# Side-chain swaps in an antibody Fv against a polyketide cyclase

The target was a polyketide cyclase from Actinomycetes, possibly a single domain of it: MGTITVSVELPAAPEKVWAILSSPAQFENWLTIHTKWKSDLPAELATGQQVTEVTTLMGMSNTITWNVDKATAPAKLRLSGSGMAGVKLALDGAIEPTGSGSKLTLGMEYAGQMIVGALGKAMENEGTRQLEASLEKFKALV

The starting Fv, numbered sequentially along each chain: VH: QVQLVQSGAEVKKPGASVKVSCKASGYTNFLSLMNWVRQAPGQGLEWMGEILIQDGDTYYDEKFQGRVTMTRDTSISTAYMELSRLRSDDTAVYYCARVILLEKHIAVYWGQGTTVTVSS VL: DIQMTQSPSFLSASVGDRVTITCRASQSISDRLAWYQQKPEKAPKRLIYKASTLDSGVPSRFSGSGSGTEFTLTISSLQPEDFATYYCQQRNKLPLTFGQGTKLEIK

Predicted complex (target, then binder):
Amino acid sequence: MGTITVSVELPAAPEKVWAILSSPAQFENWLTIHTKWKSDLPAELATGQQVTEVTTLMGMSNTITWNVDKATAPAKLRLSGSGMAGVKLALDGAIEPTGSGSKLTLGMEYAGQMIVGALGKAMENEGTRQLEASLEKFKALV
Amino acid sequence: QVQLVQSGAEVKKPGASVKVSCKASGYTNFLSLMNWVRQAPGQGLEWMGEILIQDGDTYYDEKFQGRVTMTRDTSISTAYMELSRLRSDDTAVYYCARVILLEKHIAVYWGQGTTVTVSS
Amino acid sequence: DIQMTQSPSFLSASVGDRVTITCRASQSISDRLAWYQQKPEKAPKRLIYKASTLDSGVPSRFSGSGSGTEFTLTISSLQPEDFATYYCQQRNKLPLTFGQGTKLEIK
Repeated sequence: MGTITVSVELPAAPEKVWAILSSPAQFENWLTIHTKWKSDLPAELATGQQVTEVTTLMGMSNTITWNVDKATAPAKLRLSGSGMAGVKLALDGAIEPTGSGSKLTLGMEYAGQMIVGALGKAMENEGTRQLEASLEKFKALV
Repeated sequence: QVQLVQSGAEVKKPGASVKVSCKASGYTNFLSLMNWVRQAPGQGLEWMGEILIQDGDTYYDEKFQGRVTMTRDTSISTAYMELSRLRSDDTAVYYCARVILLEKHIAVYWGQGTTVTVSS
Repeated sequence: DIQMTQSPSFLSASVGDRVTITCRASQSISDRLAWYQQKPEKAPKRLIYKASTLDSGVPSRFSGSGSGTEFTLTISSLQPEDFATYYCQQRNKLPLTFGQGTKLEIK
């Protein structure tokens, strides 16, 4: 199993950050691994919902049905699902207030039969790069 | 379907290097690992290492002590394994094996093998 | 490194027999085990992966079982084309490792 965590400081209140993070329609504007949605979308993700997303990582498109495991406004979002070749995935978003705004932390967890060695290293490196790029795009939206 | 065709047999002297090629034909997805496995005469299979075709990143078994280099050239669908400072106990058949991640399963294709003989 | 030990190293059997080959890992590998068949002067052919998942085109007389450290390949009724050497392989941790092989010969 592998894990990736990246963070950014944002000059926006937690509620404004949450409005973007929890809106699946906004994913195309900041989440660099996002390709498209294949299901109807709620205005805001809520615990217990399912949404189906096509993501792209390392040139590979994956259709993932996400379960919204946690959506606790304005603080925490957790999605979990399965990708190609049975790879299990989780995405986390956590928002903490700061004196001048918020700190957004994104996490990705992944596990699968082939996620060792060169493939495991490649997923860690590329996943980190994509999440960092996603945070830069997120920063521009606030 | 994927087919792997390896370069021909090699005869080398101790201390030399050998570079075995493995050319893929047919459609493949982007995410695959090329494995290299060798088999000395009358012996079992020995894994040497792997290369991720997409980015060229590698992992080698430590027993090859910096003697092995795996590369690929995606423009010609070819992977390479180079073994340096050859010894007589490097005499073996060298196989490439491509592991491809598909939506429901994992496919494996093998090359025909390349015989490398190391003798004085 | 994870060591894989096969038993037996050599097996003599007749067409129609049921045979069992065992593979033991030096530490748990979950279900991350494959079985390969190799005939003389041929590349190995994968029969089973994930301990029990049969590859496409492999006859149903082949089956695999086990998890953790103990794994079994069973051939329910030997055919003439099944006389070969069989290897287990783990893919739980690098370096990948094979068992030493089980040579299955005609009695």

Every structure here, and every gain, loss or lack of change, was estimated by computation rather than measured.

## Heavy-chain L101V

The first mutant shortened heavy-chain L101, in CDR-H3, to valine. The starting design could not be placed reliably on the target, so the leucine had no assignable partners. The mutant scored below the start, which remained the working design. Its placement was also uncertain, leaving no contacts to explain the drop.

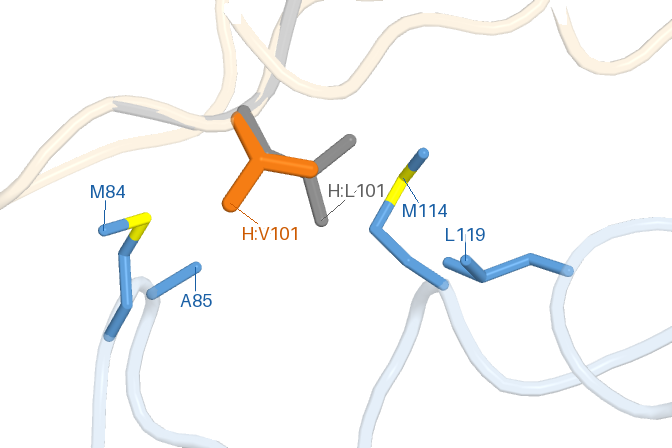
Heavy-chain L101V with target M84, A85, M114 and L119, showing the old side chain in gray, the new one in orange and target residues in blue. Dashes in these pictures mark polar contacts in a single prediction; some don't hold up in repeat predictions, and the text doesn't count them.

## Light-chain R91Y

Light-chain R91, in CDR-L3 and likewise without defined partners, became tyrosine. The swap was expected to help, and this mutant became the working design. The Fv now had a credible position, with Y91 hydrogen-bonding to target Q113 and packing against both Q113 and M114. Tyrosine probably suited this pair because it offered a polar group to the glutamine and an aromatic face to the methionine.

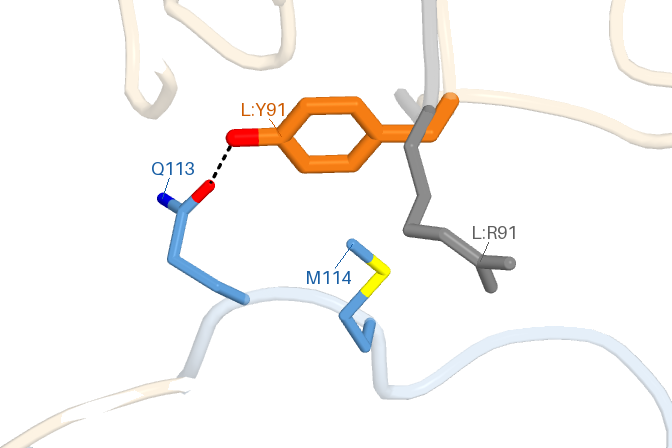
Light-chain R91Y beside target Q113 and M114.

## Heavy-chain L102R

Arginine replaced heavy-chain L102, a CDR-H3 residue whose backbone was hydrogen-bonded to the backbone of target A85. This mutant scored far below the working design and had no dependable binding geometry. Arginine can make the same main-chain bond, so that contact alone did not explain the loss. A long, charged side chain may have disturbed the loop's conformation.

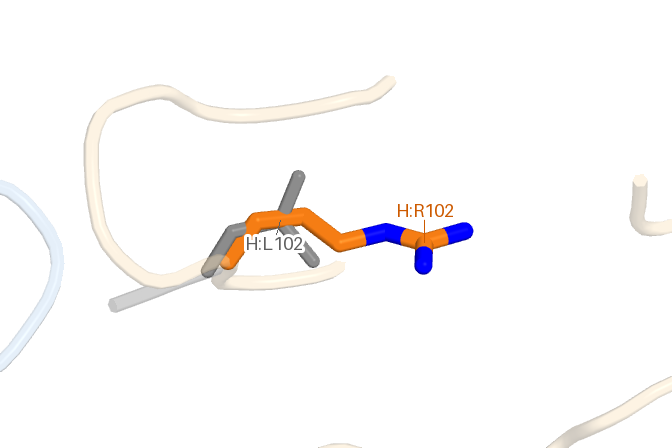
Heavy-chain L102R, with no target residue near enough to be drawn.

## Heavy-chain Q54N

In CDR-H2, heavy-chain Q54 only grazed target M58. Swapping it for asparagine was expected to hurt badly, and the glutamine stayed. The amide survived, one methylene closer to the backbone, yet the complex could no longer be modelled with confidence. So faint a contact gave no clear reason for so large an effect.

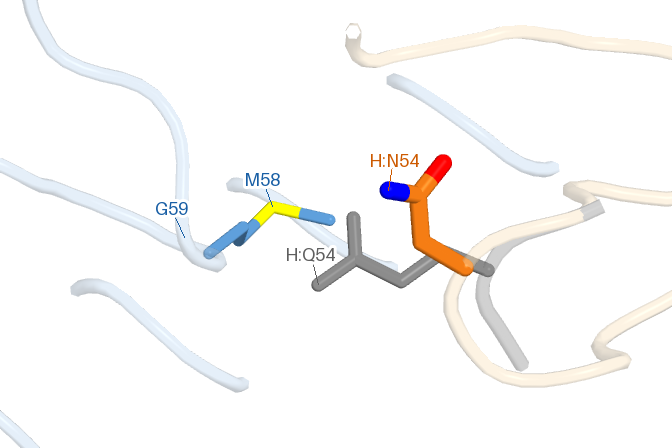
Heavy-chain Q54N near target M58 and G59.

## Light-chain R32T

Light-chain R32, in CDR-L1, donated a hydrogen bond to the backbone of target G112. With threonine in its place, the mutant scored far below the working design and was set aside. No reliable arrangement of the complex emerged. Threonine was plausibly too short to reach the stretch of target that arginine had touched.

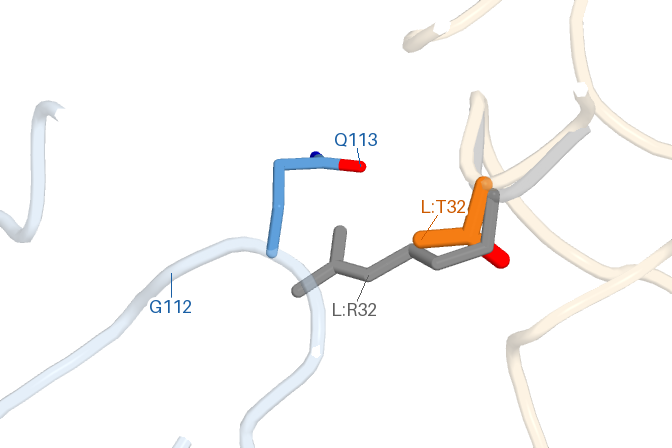
Light-chain R32T laid onto the earlier design's pose, with target G112 and Q113.

## Light-chain R32W

The next mutant exchanged the same light-chain arginine, with its bond to target G112, for tryptophan. This swap was also expected to hurt severely, so R32 was retained. The Fv's position again became uncertain. Bulk alone evidently did not substitute for arginine, perhaps because a broad, rigid indole fitted poorly where a slender polar side chain had been.

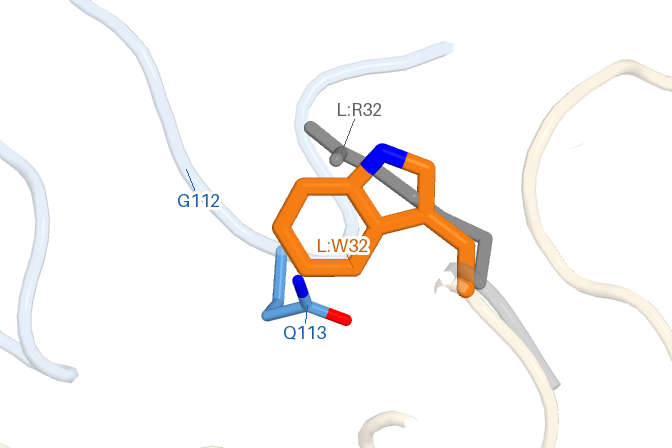
Light-chain R32W superimposed on the earlier design's pose, beside target G112 and Q113.

## Light-chain L94A

Light-chain L94, which rested against target G117 from CDR-L3, was trimmed to alanine. The mutant scored above the working design and replaced it. A94 only brushed G117, but contacts shifted elsewhere. The backbone of heavy-chain T58 gained a hydrogen bond to target K121, and heavy-chain L31 picked up target M60, while heavy-chain L31 and L101 both lost target L119. The smaller side chain may have let the Fv settle differently against the target.

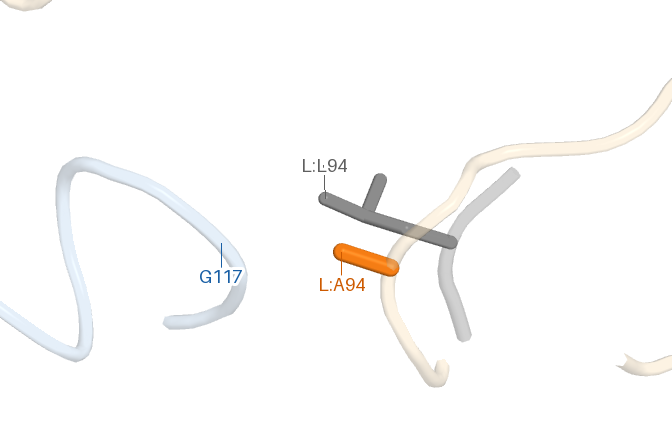
Light-chain L94A next to target G117.

## Heavy-chain T58V

Heavy-chain T58, the CDR-H2 residue now bonded through its backbone to target K121, was changed to the similarly shaped valine. The two designs scored about level, and threonine was kept. V58 made the same main-chain hydrogen bond, suggesting that the threonine hydroxyl contributed little.

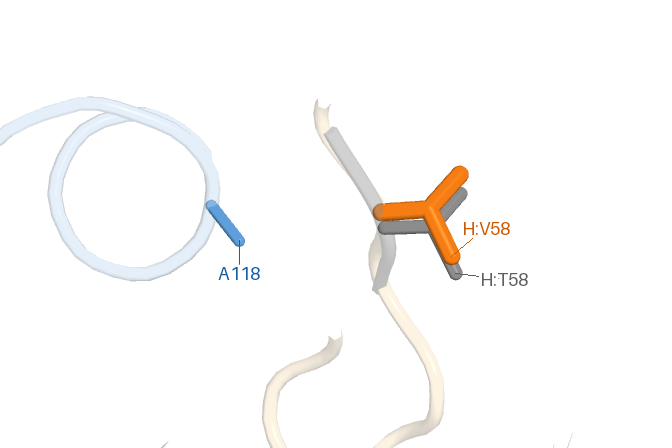
Heavy-chain T58V with target A118.

## Heavy-chain I106V + light-chain Y91F

This mutant combined valine at heavy-chain 106 with phenylalanine at light-chain 91. I106, in CDR-H3, had packed against target A85, Q113 and M114, while Y91 had touched the latter two and hydrogen-bonded to Q113. Together the swaps were expected to hurt greatly, and neither was carried forward.

V106 retained only M114, and F91, lacking the hydroxyl, only its packing on Q113. Heavy-chain D57 gained contact with target A122. Thinner coverage of Q113 and M114 was the likely cost, although the loss could not be divided between the swaps.

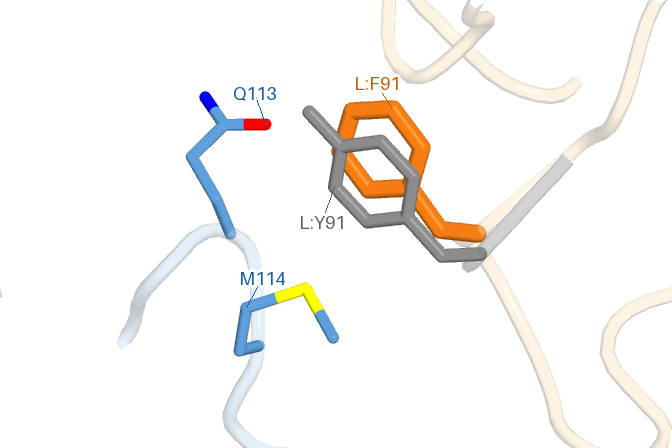
Light-chain Y91F, one swap of the pair, with target Q113 and M114.

## Light-chain R32Y

Tyrosine was tried in place of light-chain R32, which by now lay against target Q113 as well as bonding to the G112 backbone. The result scored far below the working design. Y32 packed on both residues but made no hydrogen bond. Target Q113 also lost a hydrogen bond from light-chain D31 and its contact with light-chain K50, so the large ring may have disrupted the surrounding polar network.

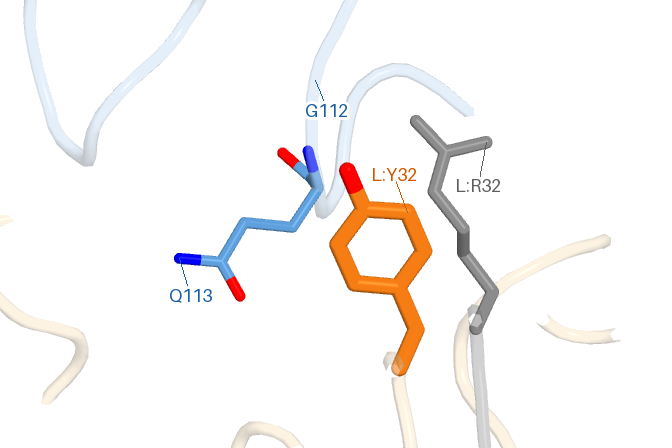
Light-chain R32Y alongside target G112 and Q113.

## Heavy-chain L31Q

Heavy-chain L31, in CDR-H1, sat against target M58 and M60 and was swapped for glutamine. This was expected to hurt considerably, and the leucine remained. The mutant gave no trustworthy model of the complex. A likely reason was that an amide, which needs water or hydrogen-bond partners, made a poor neighbor for nonpolar methionine side chains.

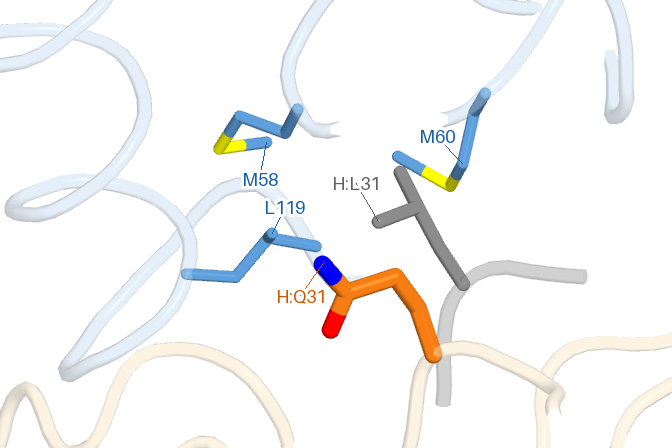
Heavy-chain L31Q with target M58, M60 and L119.

## Heavy-chain L101F

Heavy-chain L101, then packing only on target A85, was enlarged to phenylalanine. Scoring above the working design, this mutant took over from it. F101 reached target A85, M114 and L119, and heavy-chain L31 regained L119, although heavy-chain V99 drew away from M114. Taken with the earlier valine result, this suggested a hydrophobic space that a larger side chain filled better.

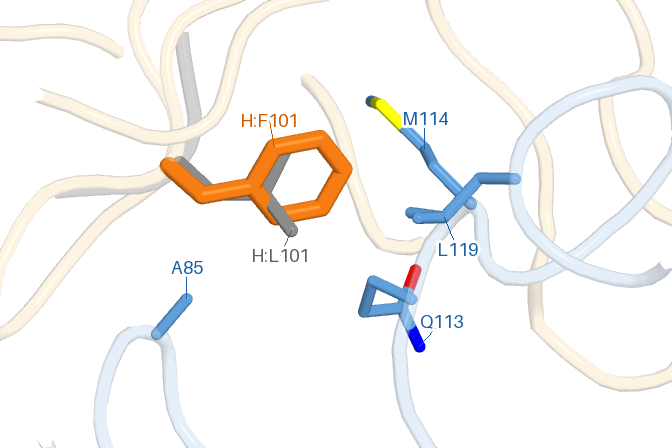
Heavy-chain L101F among target A85, Q113, M114 and L119.

## Heavy-chain D57T + V99F

Two heavy-chain residues changed together. D57 in CDR-H2, which skimmed target A118 and A122, became threonine, and V99 in CDR-H3, in marginal contact with target M114, became phenylalanine. The pair was expected to help, and both swaps entered the working design.

T57 packed against A118, K121 and A122 on the target helix, and F99 against M114. Light-chain R32 picked up packing on target Q113, while heavy-chain F101 lost M114 and heavy-chain I106 lost target A85. An uncharged threonine probably suited the helix's alanines better than a carboxylate, and the ring could span a gap left by valine, but neither swap was tested alone.

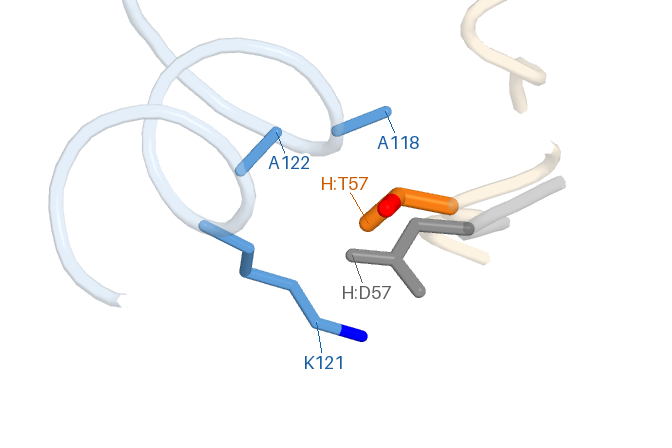
Heavy-chain D57T, one swap of the pair, with target A118, K121 and A122.

## Heavy-chain L33F

Phenylalanine was next placed at heavy-chain 33, in CDR-H1, where leucine bridged target M114 and L119. The mutant scored below the working design and was dropped. F33 held on to M114 but lost L119. The branched leucine seemed to fit between those residues better than a larger, flat ring.

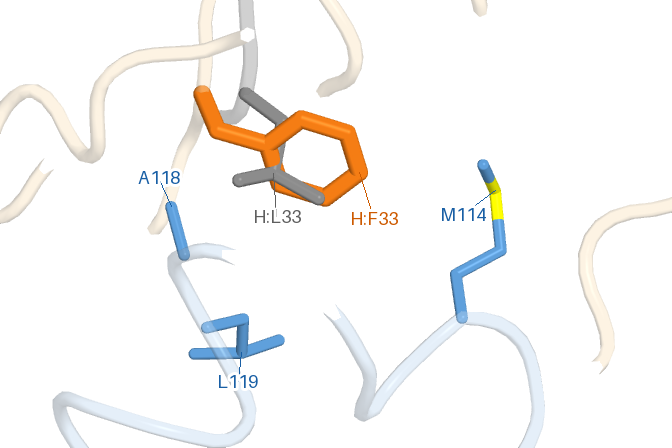
Heavy-chain L33F near target M114, A118 and L119.

## Light-chain R32H

Light-chain R32, whose contact at this stage was packing against target Q113, became histidine. The swap was expected to make little difference, and arginine stayed. H32 hydrogen-bonded to Q113, while heavy-chain L31 lost target L119. A compact polar ring may have served where threonine and the larger aromatics had not. Those had been tested in earlier designs, however, where arginine still bonded to target G112.

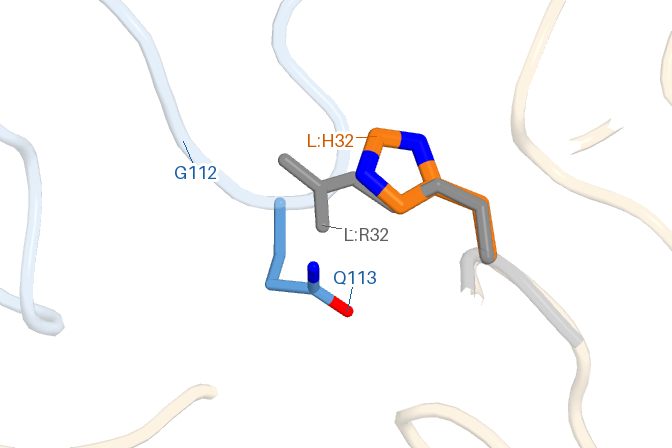
Light-chain R32H with target G112 and Q113.

## Heavy-chain T58D

Aspartate replaced heavy-chain T58, which still engaged target K121 through its backbone. The mutant scored on a par with the working design and was not adopted. D58 preserved that hydrogen bond and added a salt bridge to K121. The ion pair may have done no more than repay the cost of drawing the charges away from water.

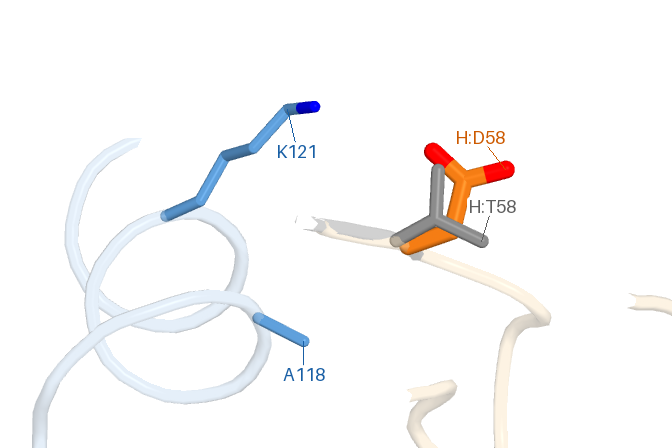
Heavy-chain T58D beside target A118 and K121.

## Heavy-chain E103S + I106M

In CDR-H3, heavy-chain E103 became serine and I106 became methionine. The glutamate had shared a main-chain hydrogen bond with target A85, and the isoleucine had packed on target Q113 and M114. The combination scored below the working design, which was left unchanged.

S103 kept the bond to A85, but M106 touched only M114. Light-chain L96 gained M114, whereas light-chain R32 lost Q113. Reduced packing around Q113 could explain the decline, though an effect of removing the glutamate could not be excluded.

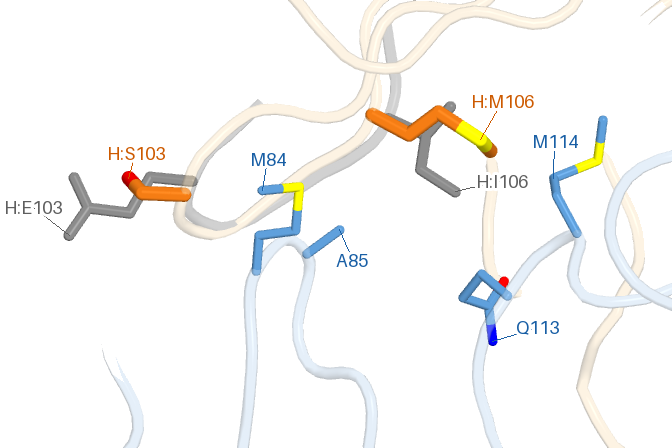
Heavy-chain E103S + I106M with target M84, A85, Q113 and M114.

## Light-chain R91Y + L94A with heavy-chain D57T + V99F + L101F

The best design of the series carried these five swaps. It scored far above the start, and its interface was predicted with confidence.

Its sequence was: VH: QVQLVQSGAEVKKPGASVKVSCKASGYTNFLSLMNWVRQAPGQGLEWMGEILIQDGTTYYDEKFQGRVTMTRDTSISTAYMELSRLRSDDTAVYYCARFIFLEKHIAVYWGQGTTVTVSS VL: DIQMTQSPSFLSASVGDRVTITCRASQSISDRLAWYQQKPEKAPKRLIYKASTLDSGVPSRFSGSGSGTEFTLTISSLQPEDFATYYCQQYNKAPLTFGQGTKLEIK

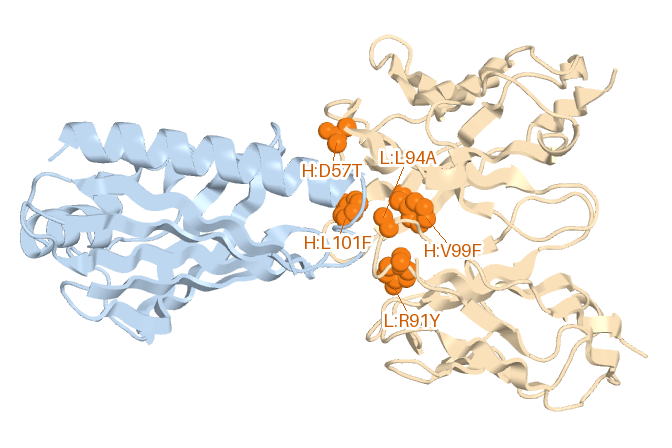
The whole final complex, with the target in pale blue, the binder in pale orange and the side chains that differ from the start as orange spheres.

## What this target wants from a binder

The predictions favored close coverage of target Q113 and M114, with polar partners for the glutamine and hydrophobic ones for the methionine. Tyrosine at light-chain 91 supplied both. Heavy-chain I106 also spanned the pair, while light-chain R32 and K50 lay against Q113. Histidine was the only replacement tolerated at light-chain 32.

Across target A85, M114 and L119, the preference was for nonpolar side chains of matching shape: phenylalanine at heavy-chain 101 and leucines at heavy-chain 31 and 33. Heavy-chain F99 on M114 and T57 on the target helix were favored as a pair. Heavy-chain E50, L52 and Y59 covered target G117 to L119 but were never varied, and near G117 a small alanine was preferred to leucine at light-chain 94.

Main-chain hydrogen bonds tied heavy-chain L102 and E103 to target A85, and heavy-chain T58 to target K121. Such bonds did not guarantee a free choice of side chain, since position 58 accepted valine or aspartate without gain, whereas arginine at 102 was strongly disfavored.

On the heavy chain, the predictions also argued against glutamine at 31, phenylalanine at 33, asparagine at 54 and valine at 101. They disfavored threonine or a large aromatic at light-chain 32, as well as both paired swaps that loosened contact with target Q113.